# Side-chain changes in a minibinder against UPF0225 protein MCHLDSM_02316

The target was MCHLDSM_02316, a UPF0225 family protein from Actinomycetes. Its site consisted mostly of strands and adjoining loops, where aromatic and aliphatic side chains lay alongside several acidic ones.

Target sequence: MQPDEPCPCGSAATAAQCCLPLVRGERQAGTAEELMRSRYTAFALGDADYLWRTWHPRTRPEPVTIDPAVVWTGLEIIEAAGDEVEFRASYREGRRRALARGAEDQRTGTLHERSRFAVRARRWFYVDGEVFE

Starting 67-residue minibinder: NAEERRAINALADALIAENGADLQNNPFGVFLFLKRVKAALGLEDDFFKKFFERFKERYRRWLRRRQ

The two are predicted to dock like this:
């Protein structure tokens, strides 16, 4: 990803001015929403290490893996309220050749989650979330 | 109804027994897995909604027992 491209999180800023400094560890998130956006960007980039580093130790899976069959295609923040963020993340999954022949083997969908975050040692961490059907 | 509830619980338990360890390592893994199950088994929306909620409950309990 080039630094001057639109940030994957949909904030209207470039990656360099939005999520990329956080994912690279150059800056810490100042709010739960900012952390959530940076973690979405990490998912889109396949950066499992960033997800692990920003996951609360109490709830962190071991290891953290990212499903390579899923392409994340958009993020909509529904509500950001203190230590919780509710969002919809759009995705596409399936074989790459299916895209060339149309989408018959491809599935699209939307993940709808309300995530909880917490501050530990002056840094924001993802704790867990409720996923809606 | 009681038969539907039993079918939902049996399906959830069987899938958790077979897949539960792998599901905990992938963020959103449960969500994506259940959507794939819905598609593969052709589950109706109403049944899937109940199944989805019951699976989450039973999976959280399964995880606690492993700690």
């Amino acid at each position: 990803m080039q630094p001057d491209e639109p940030c994957p999180c949909g904030s209207a800023a470039t990656a360099a001015q939005c999520c990329l400094p956080l994912v690279r560890g150059e800056r810490q998130a100042g709010t739960a929403e900012e952390l959530m956006r940076s973690r979405y960007t990490a998912f889109a980039l396949g950066d499992a290490d960033y997800l692990w580093r920003t996951w609360h130790p109490r709830t962190r899976p071991e290891p953290v893996t990212i499903d390579p069959a899923v392409v994340w295609t958009g993020l909509e923040i529904i509500e950001a309220a203190g230590d919780e963020v509710e969002f919809r993340a759009s995705y596409r999954e399936g074989r790459r050749r299916a895209l060339a022949r149309g989408a018959e083997d491809q599935r699209t969908g939307t993940l709808h989650e309300r995530s909880r975050f917490a501050v530990r040692a002056r840094r924001w961490f993802y704790v867990d979330g409720e996923v809606f059907e | 109804n009681a038969e539907e509830r039993r079918a939902i619980n049996a399906l959830a338990d069987a899938l958790i027994a077979e897949n539960g360890a792998d599901l905990q390592n992938n963020p959103f893994g449960v969500f994506l897995f259940l959507k794939r199950v819905k598609a593969a088994l052709g589950l109706e929306d109403d049944f899937f909604k109940k199944f989805f909620e019951r699976f989450k409950e039973r999976y959280r309990r399964w995880l606690r027992r492993r700690q």

The binder met this site with its second and third helices and the loop leading into helix 2. All structures and effects on binding described here were computed rather than measured. Each variant was compared with the parent sequence, meaning the best design up to that point.

## 1. Lys35Trp

The predicted effect of Lys35Trp on binding was severely detrimental. Lys35, on binder helix 2, had formed a salt bridge with target Glu133, whereas the tryptophan variant could not be placed reliably on the target. The lost charge or the bulky indole ring may have been responsible, and the change was dropped.

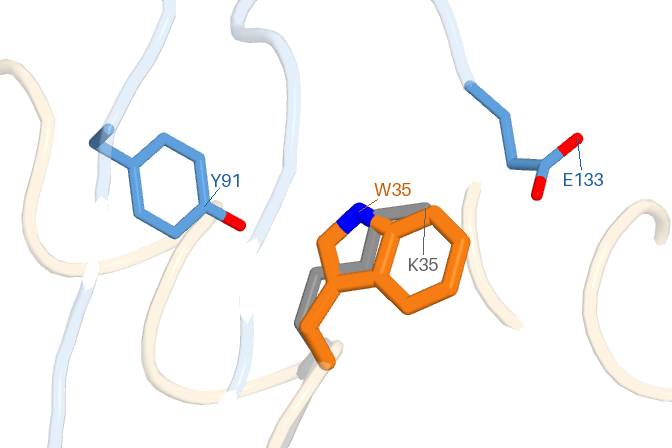
Lys35Trp laid onto the parent's pose, with the old side chain in gray, the new one in orange, and target Tyr91 and Glu133 in blue. Each close-up shows one of several predicted models, with close polar atoms joined by dashes; the text counts only contacts that most of the models share.

## 2. Gly29Lys

Modelling against the target placed Gly29Lys far above the parent sequence. Gly29 in helix 2 had made no lasting contact, while lysine reached out to hydrogen-bond with target Thr65.

The neighboring contacts also rearranged. Binder Asn25 lost its hydrogen bonds to Thr65, and binder Pro27 left target Phe43. In exchange, binder Gln24 settled against target Pro61 and hydrogen-bonded to the backbone of Glu62 and Pro63. The gain may have reflected this new arrangement as well as the lysine's own bond. Gly29Lys was carried forward.

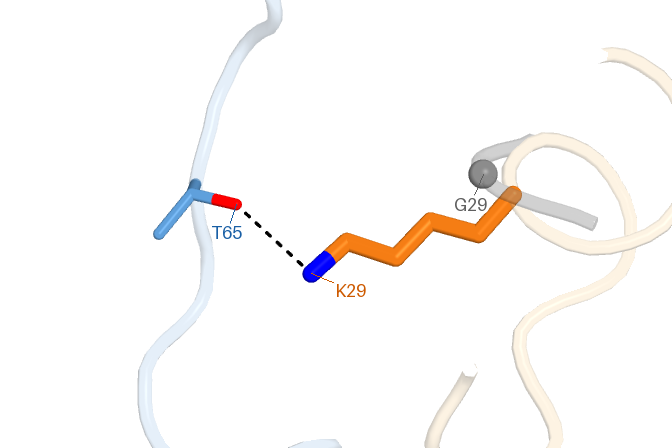
Gly29Lys, shown with target Thr65.

## 3. Phe48Val

The binder was altered by Phe48Val, and its predicted grip loosened sharply. The phenylalanine on helix 3 had rested against target Glu133, but the shorter valine found no stable partner. The pose shifted, and binder Gln24 lost its hydrogen bonds to the target backbone. New loop contacts with target Pro61 and Pro63 did not compensate, suggesting that the large ring helped position the whole binder.

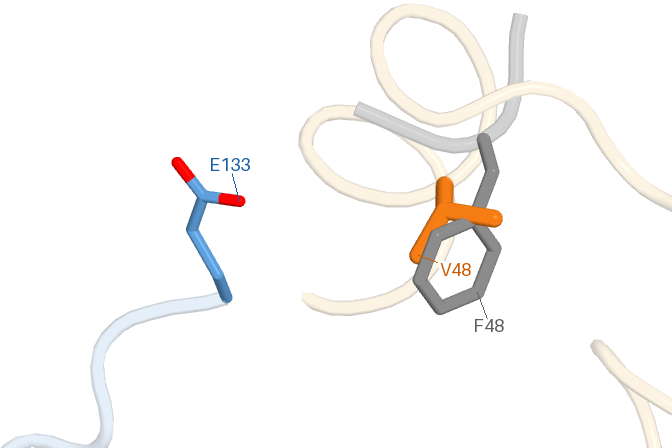
Phe48Val, shown with target Glu133.

## 4. Leu32Gly

The binder with Leu32Gly was expected to bind far less avidly than the parent sequence. Leu32 had only grazed target Asp67, Val70, Tyr91 and Glu93, yet without it no dependable binding arrangement emerged. Glycine both removes nonpolar surface and makes a helix more flexible, so the cost may have included a less stable helix 2.

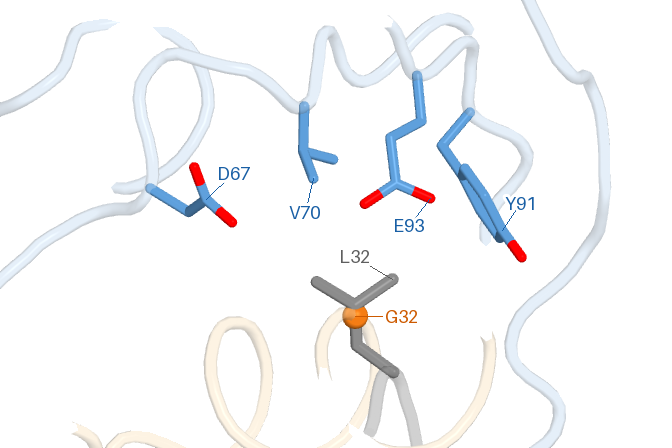
Leu32Gly among target Asp67, Val70, Tyr91 and Glu93.

## 5. Asn26Asp

Per the model, binding moved upward after Asn26Asp. This binder loop residue lay against target Trp55 both before and after, so the contacts did not explain the gain. One possibility is that aspartate, sitting just ahead of helix 2, capped the helix's amino end more effectively. The change joined Gly29Lys in the parent sequence.

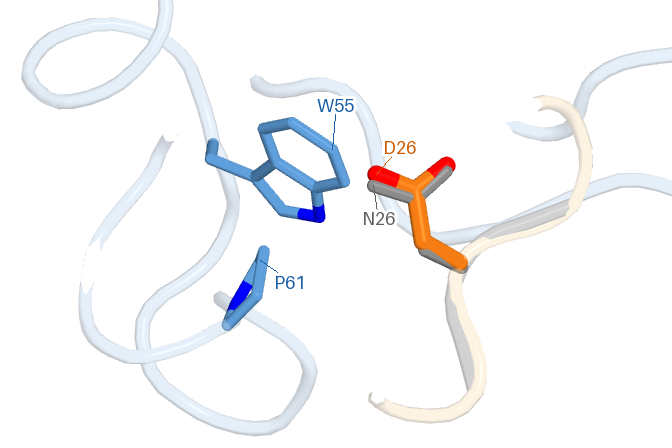
Asn26Asp, shown with target Trp55 and Pro61.

## 6. Phe52Tyr

The computed effect of Phe52Tyr on binding was unfavorable. On helix 3, phenylalanine had covered target Val131, Phe132 and Glu133, and tyrosine lost the Phe132 contact. Binder Phe31 also left target Thr110, and binder Leu32 traded target Tyr91 for Asp67, although binder Lys35 gained a salt bridge to Glu133. The added hydroxyl probably disturbed a close fit, and Phe52 stayed.

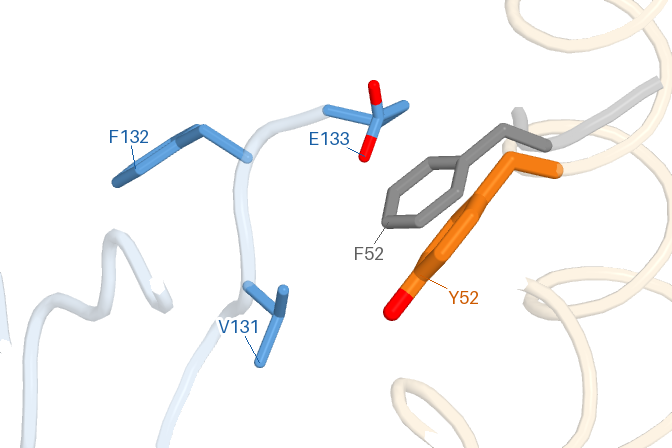
Phe52Tyr beside target Val131, Phe132 and Glu133.

## 7. Pro27Ile

The prediction put Pro27Ile below the parent sequence. Proline, at the start of helix 2, had touched target Gly129. Isoleucine kept that contact and added target Glu113, Glu130 and Val131, while binder Lys35 paired with target Glu133. The broader contact therefore did not account for the result. Proline's rigidity may have mattered more, since it often suits the first turn of a helix.

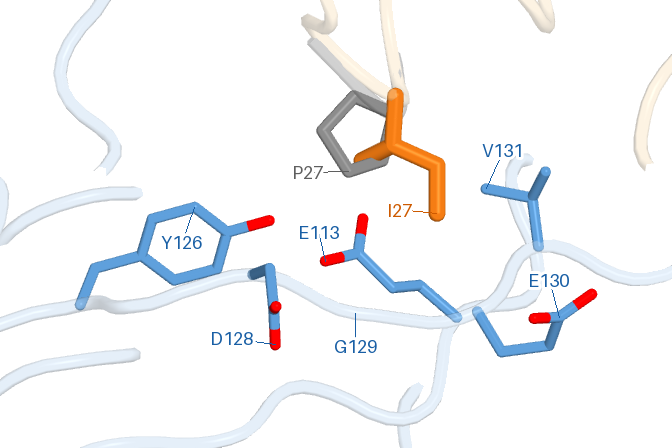
Pro27Ile with nearby target residues, including Glu113, Gly129, Glu130 and Val131.

## 8. Gln24Asn

The change Gln24Asn loosened the binder's modelled grip. From the loop, glutamine had leaned on target Pro61 and hydrogen-bonded to the backbone of both Glu62 and Pro63. Asparagine kept all of this except the bond to Pro63. It carries the same amide on a side chain one methylene shorter, so reach was the likely limitation.

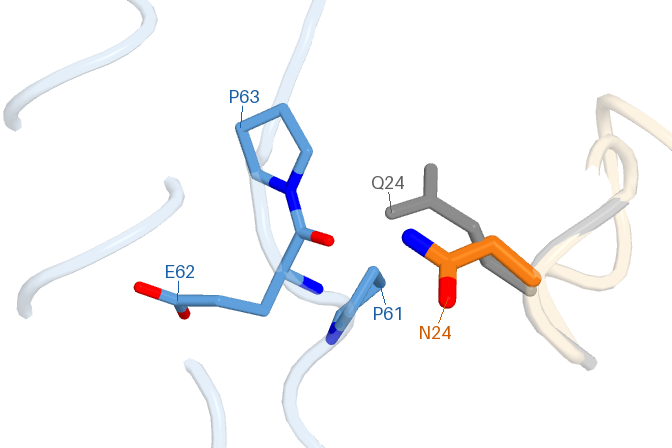
Gln24Asn beside target Pro61, Glu62 and Pro63.

## 9. Asn19His

With Asn19His, the binder was expected to bind about as avidly as the parent sequence. Neither residue at this helix 1 position engaged the target consistently, which plausibly left the swap with little to affect. The parent sequence kept Asn19.

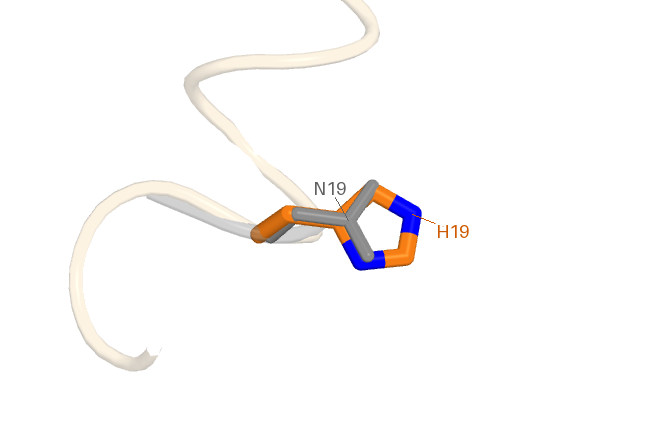
Asn19His, with no target residue close enough to be drawn.

## 10. Arg36Pro

Predicted binding fell steeply after Arg36Pro. Arginine had formed salt bridges from helix 2 to target Asp67 and Glu93, while lying near the like-charged target Arg107. The proline variant yielded no trustworthy pose. Besides removing the polar side chain, proline lacks the backbone hydrogen-bond donor needed within a helix, so it probably distorted this part of the binder.

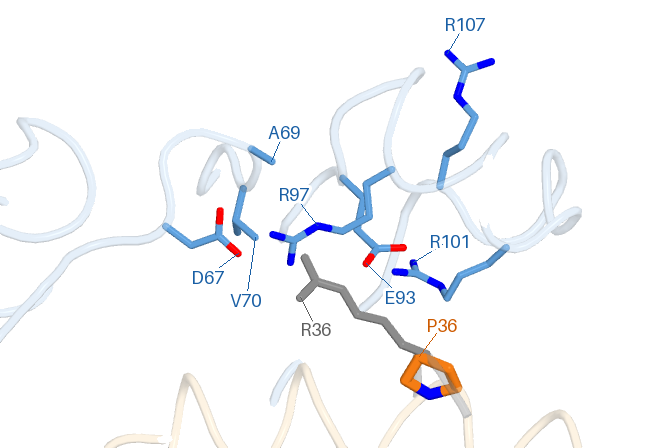
Arg36Pro with surrounding target residues, including Asp67, Glu93 and Arg107.

## 11. Arg60Lys

The predicted effect of Arg60Lys on binding was neutral. Both side chains formed a salt bridge from helix 3 to target Glu130, suggesting that arginine's guanidinium group offered nothing special here. The change was not carried forward.

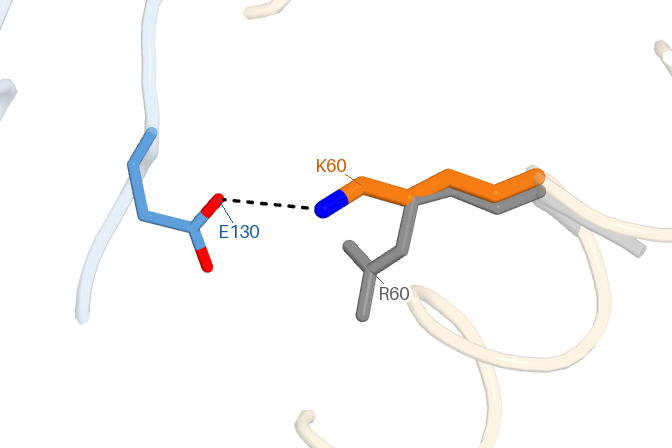
Arg60Lys, shown with target Glu130.

## 12. Arg36Asn

Modelling ranked Arg36Asn below the parent sequence. The salt bridges to target Asp67 and Glu93 gave way to faint contacts with Glu93, Arg97, Ala98 and Arg107. Elsewhere, binder Gln24 lost its bond to target Pro63 and binder Arg60 its bridge to target Glu130, while binder Pro27 picked up target Glu113. Asparagine, though polar, may have been too short to serve this charged patch well.

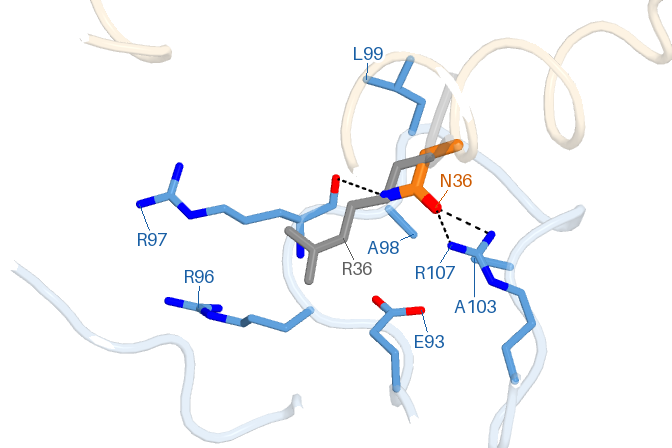
Arg36Asn with nearby target residues, including Glu93, Arg97, Ala98 and Arg107.

## 13. Arg36Leu

The binder was altered by Arg36Leu, which greatly loosened its computed grip. Leucine gave up both salt bridges and held no persistent target contact. The shifts at binder Gln24, Pro27 and Arg60 matched those seen with asparagine, so the larger penalty suggested that a nonpolar side chain was especially ill-suited to these charged surroundings.

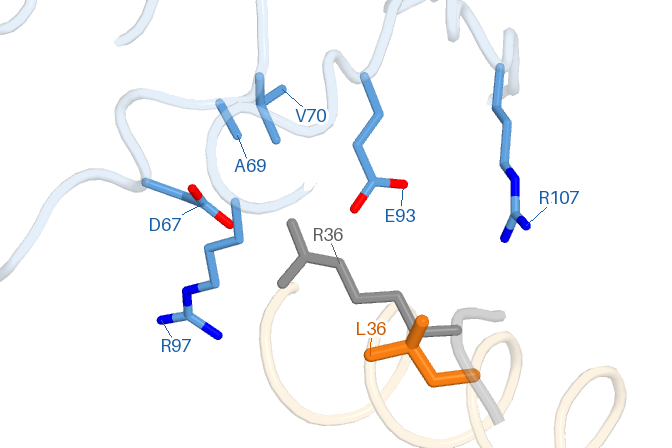
Arg36Leu with nearby target residues, including Asp67, Glu93, Arg97 and Arg107.

## 14. Lys56Gly

The Lys56Gly variant was expected to bind much less avidly than the parent sequence. Lysine had tied helix 3 to a target strand through a salt bridge with Glu130 and a hydrogen bond to the Val131 backbone. Glycine made neither, and binder Arg60 also lost its bridge to Glu130. Some like-charge pairings disappeared, including binder Glu53 with Glu130, but this apparently could not offset the missing anchor and a possibly floppier helix.

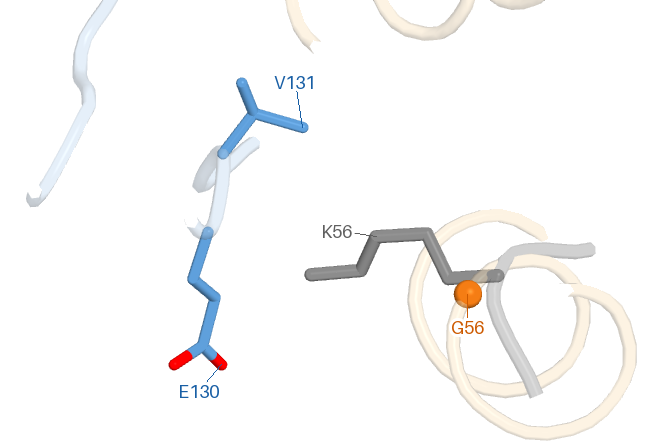
Lys56Gly beside target Glu130 and Val131.

## 15. Ala39Leu

Per the model, binding moved neither up nor down after Ala39Leu. Alanine on helix 2 had just brushed target Arg107, and leucine made fuller contact with it. Extra nonpolar surface against a flexible, charged side chain seemed to add little, so Ala39 remained.

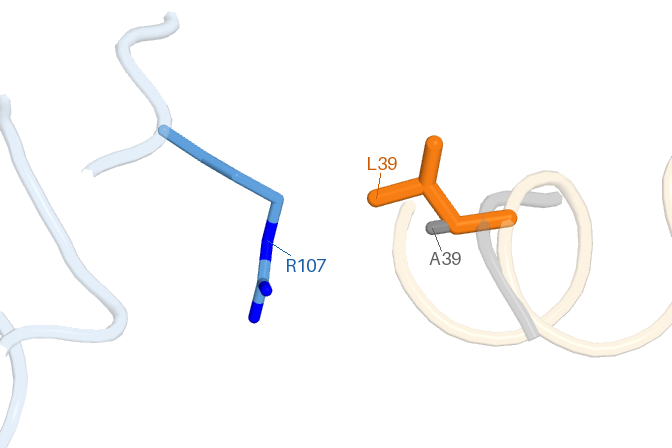
Ala39Leu, shown with target Arg107.

## 16. Phe28Thr

The predicted effect of Phe28Thr on binding was favorable. Phenylalanine on helix 2 had contacted target Val70, Trp72 and Leu111, whereas threonine kept only Trp72. Binder Leu32 now reached Val70, and binder Arg60 lost its salt bridge to target Glu130. The smaller residue may have let the helix seat more comfortably, though the contacts alone did not establish why. Phe28Thr entered the parent sequence.

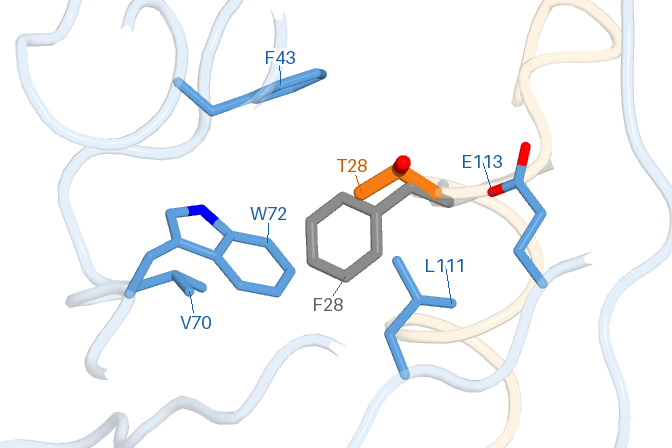
Phe28Thr with surrounding target residues, including Val70, Trp72 and Leu111.

## 17. Arg36Gln

The prediction placed Arg36Gln about level with the parent sequence. Glutamine replaced the salt bridges to target Asp67 and Glu93 with light touches on Glu93 and Arg97, and binder Leu32 lost target Val70. A long, neutral, polar side chain may have offset those losses by avoiding repulsion from target Arg107. However, this parent carried Thr28, so comparison with the earlier changes at position 36 was indirect. Arginine was retained.

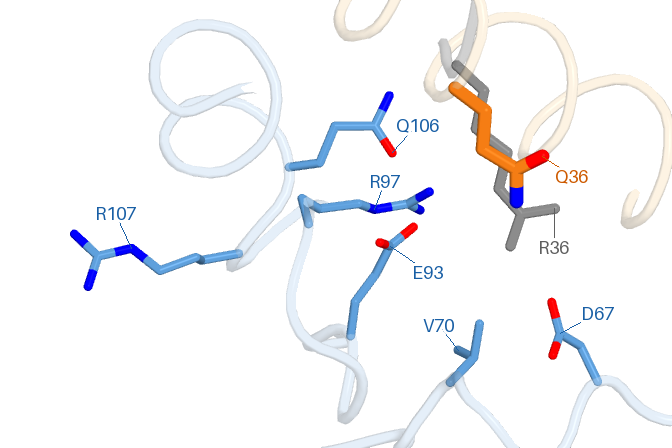
Arg36Gln with nearby target residues, including Asp67, Glu93, Arg97 and Arg107.

## 18. Ala39Gly

The change Ala39Gly left the binder's modelled grip essentially as it was. Alanine had rested against target Arg107 in this parent, and glycine gave up that contact. Together with the leucine result, this suggested that position 39 contributed little to the interface. The change was not kept.

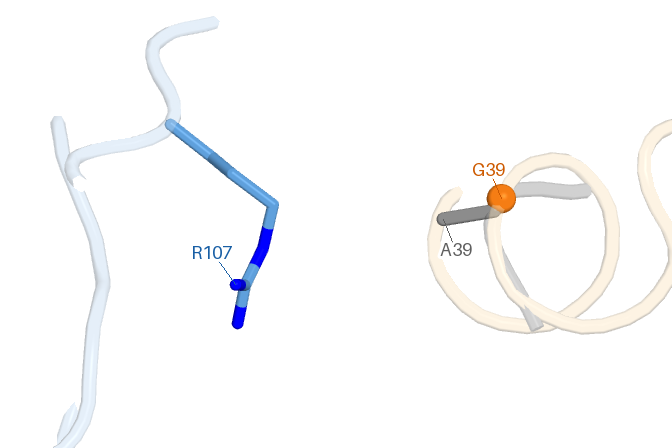
Ala39Gly, shown with target Arg107.

## The best design and what the target wanted

The best design was Asn26Asp/Phe28Thr/Gly29Lys. It had a confidently modelled interface and was predicted to bind far better than the starting design.

Final sequence: NAEERRAINALADALIAENGADLQNDPTKVFLFLKRVKAALGLEDDFFKKFFERFKERYRRWLRRRQ

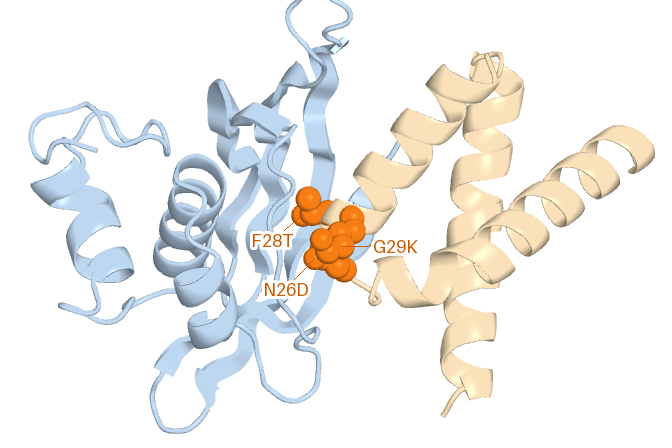
The whole final complex, with the target in pale blue, the binder in pale orange, and the side chains that differ from the start as orange spheres.

Around the binder's loop, the predictions favored glutamine at 24, long enough to reach the backbone of target Glu62 and Pro63, followed by aspartate at 26 and proline at 27. On helix 2, they preferred threonine to phenylalanine at 28, against target Trp72, and lysine at 29 for a hydrogen bond to target Thr65.

Binder Phe31, which was never varied, and Leu32 supplied nonpolar packing around target Tyr91. Position 36 did best with a long polar side chain, either arginine or, alongside Thr28, glutamine. On helix 3, the predictions favored phenylalanines at 48 and 52 against the target's last residues, and lysine at 56 to engage target Glu130 and the Val131 backbone.

The predictions argued against glycine at binder positions 32 and 56, tryptophan at 35, and proline, leucine or asparagine at 36. They also disfavored isoleucine at 27, shortening Gln24 or Phe48, and adding a hydroxyl to Phe52. Positions 19, 39 and 60 tolerated the changes tried. Added contact alone was a poor guide, since Pro27Ile touched more of the target and ranked lower, while Phe28Thr touched less and ranked higher.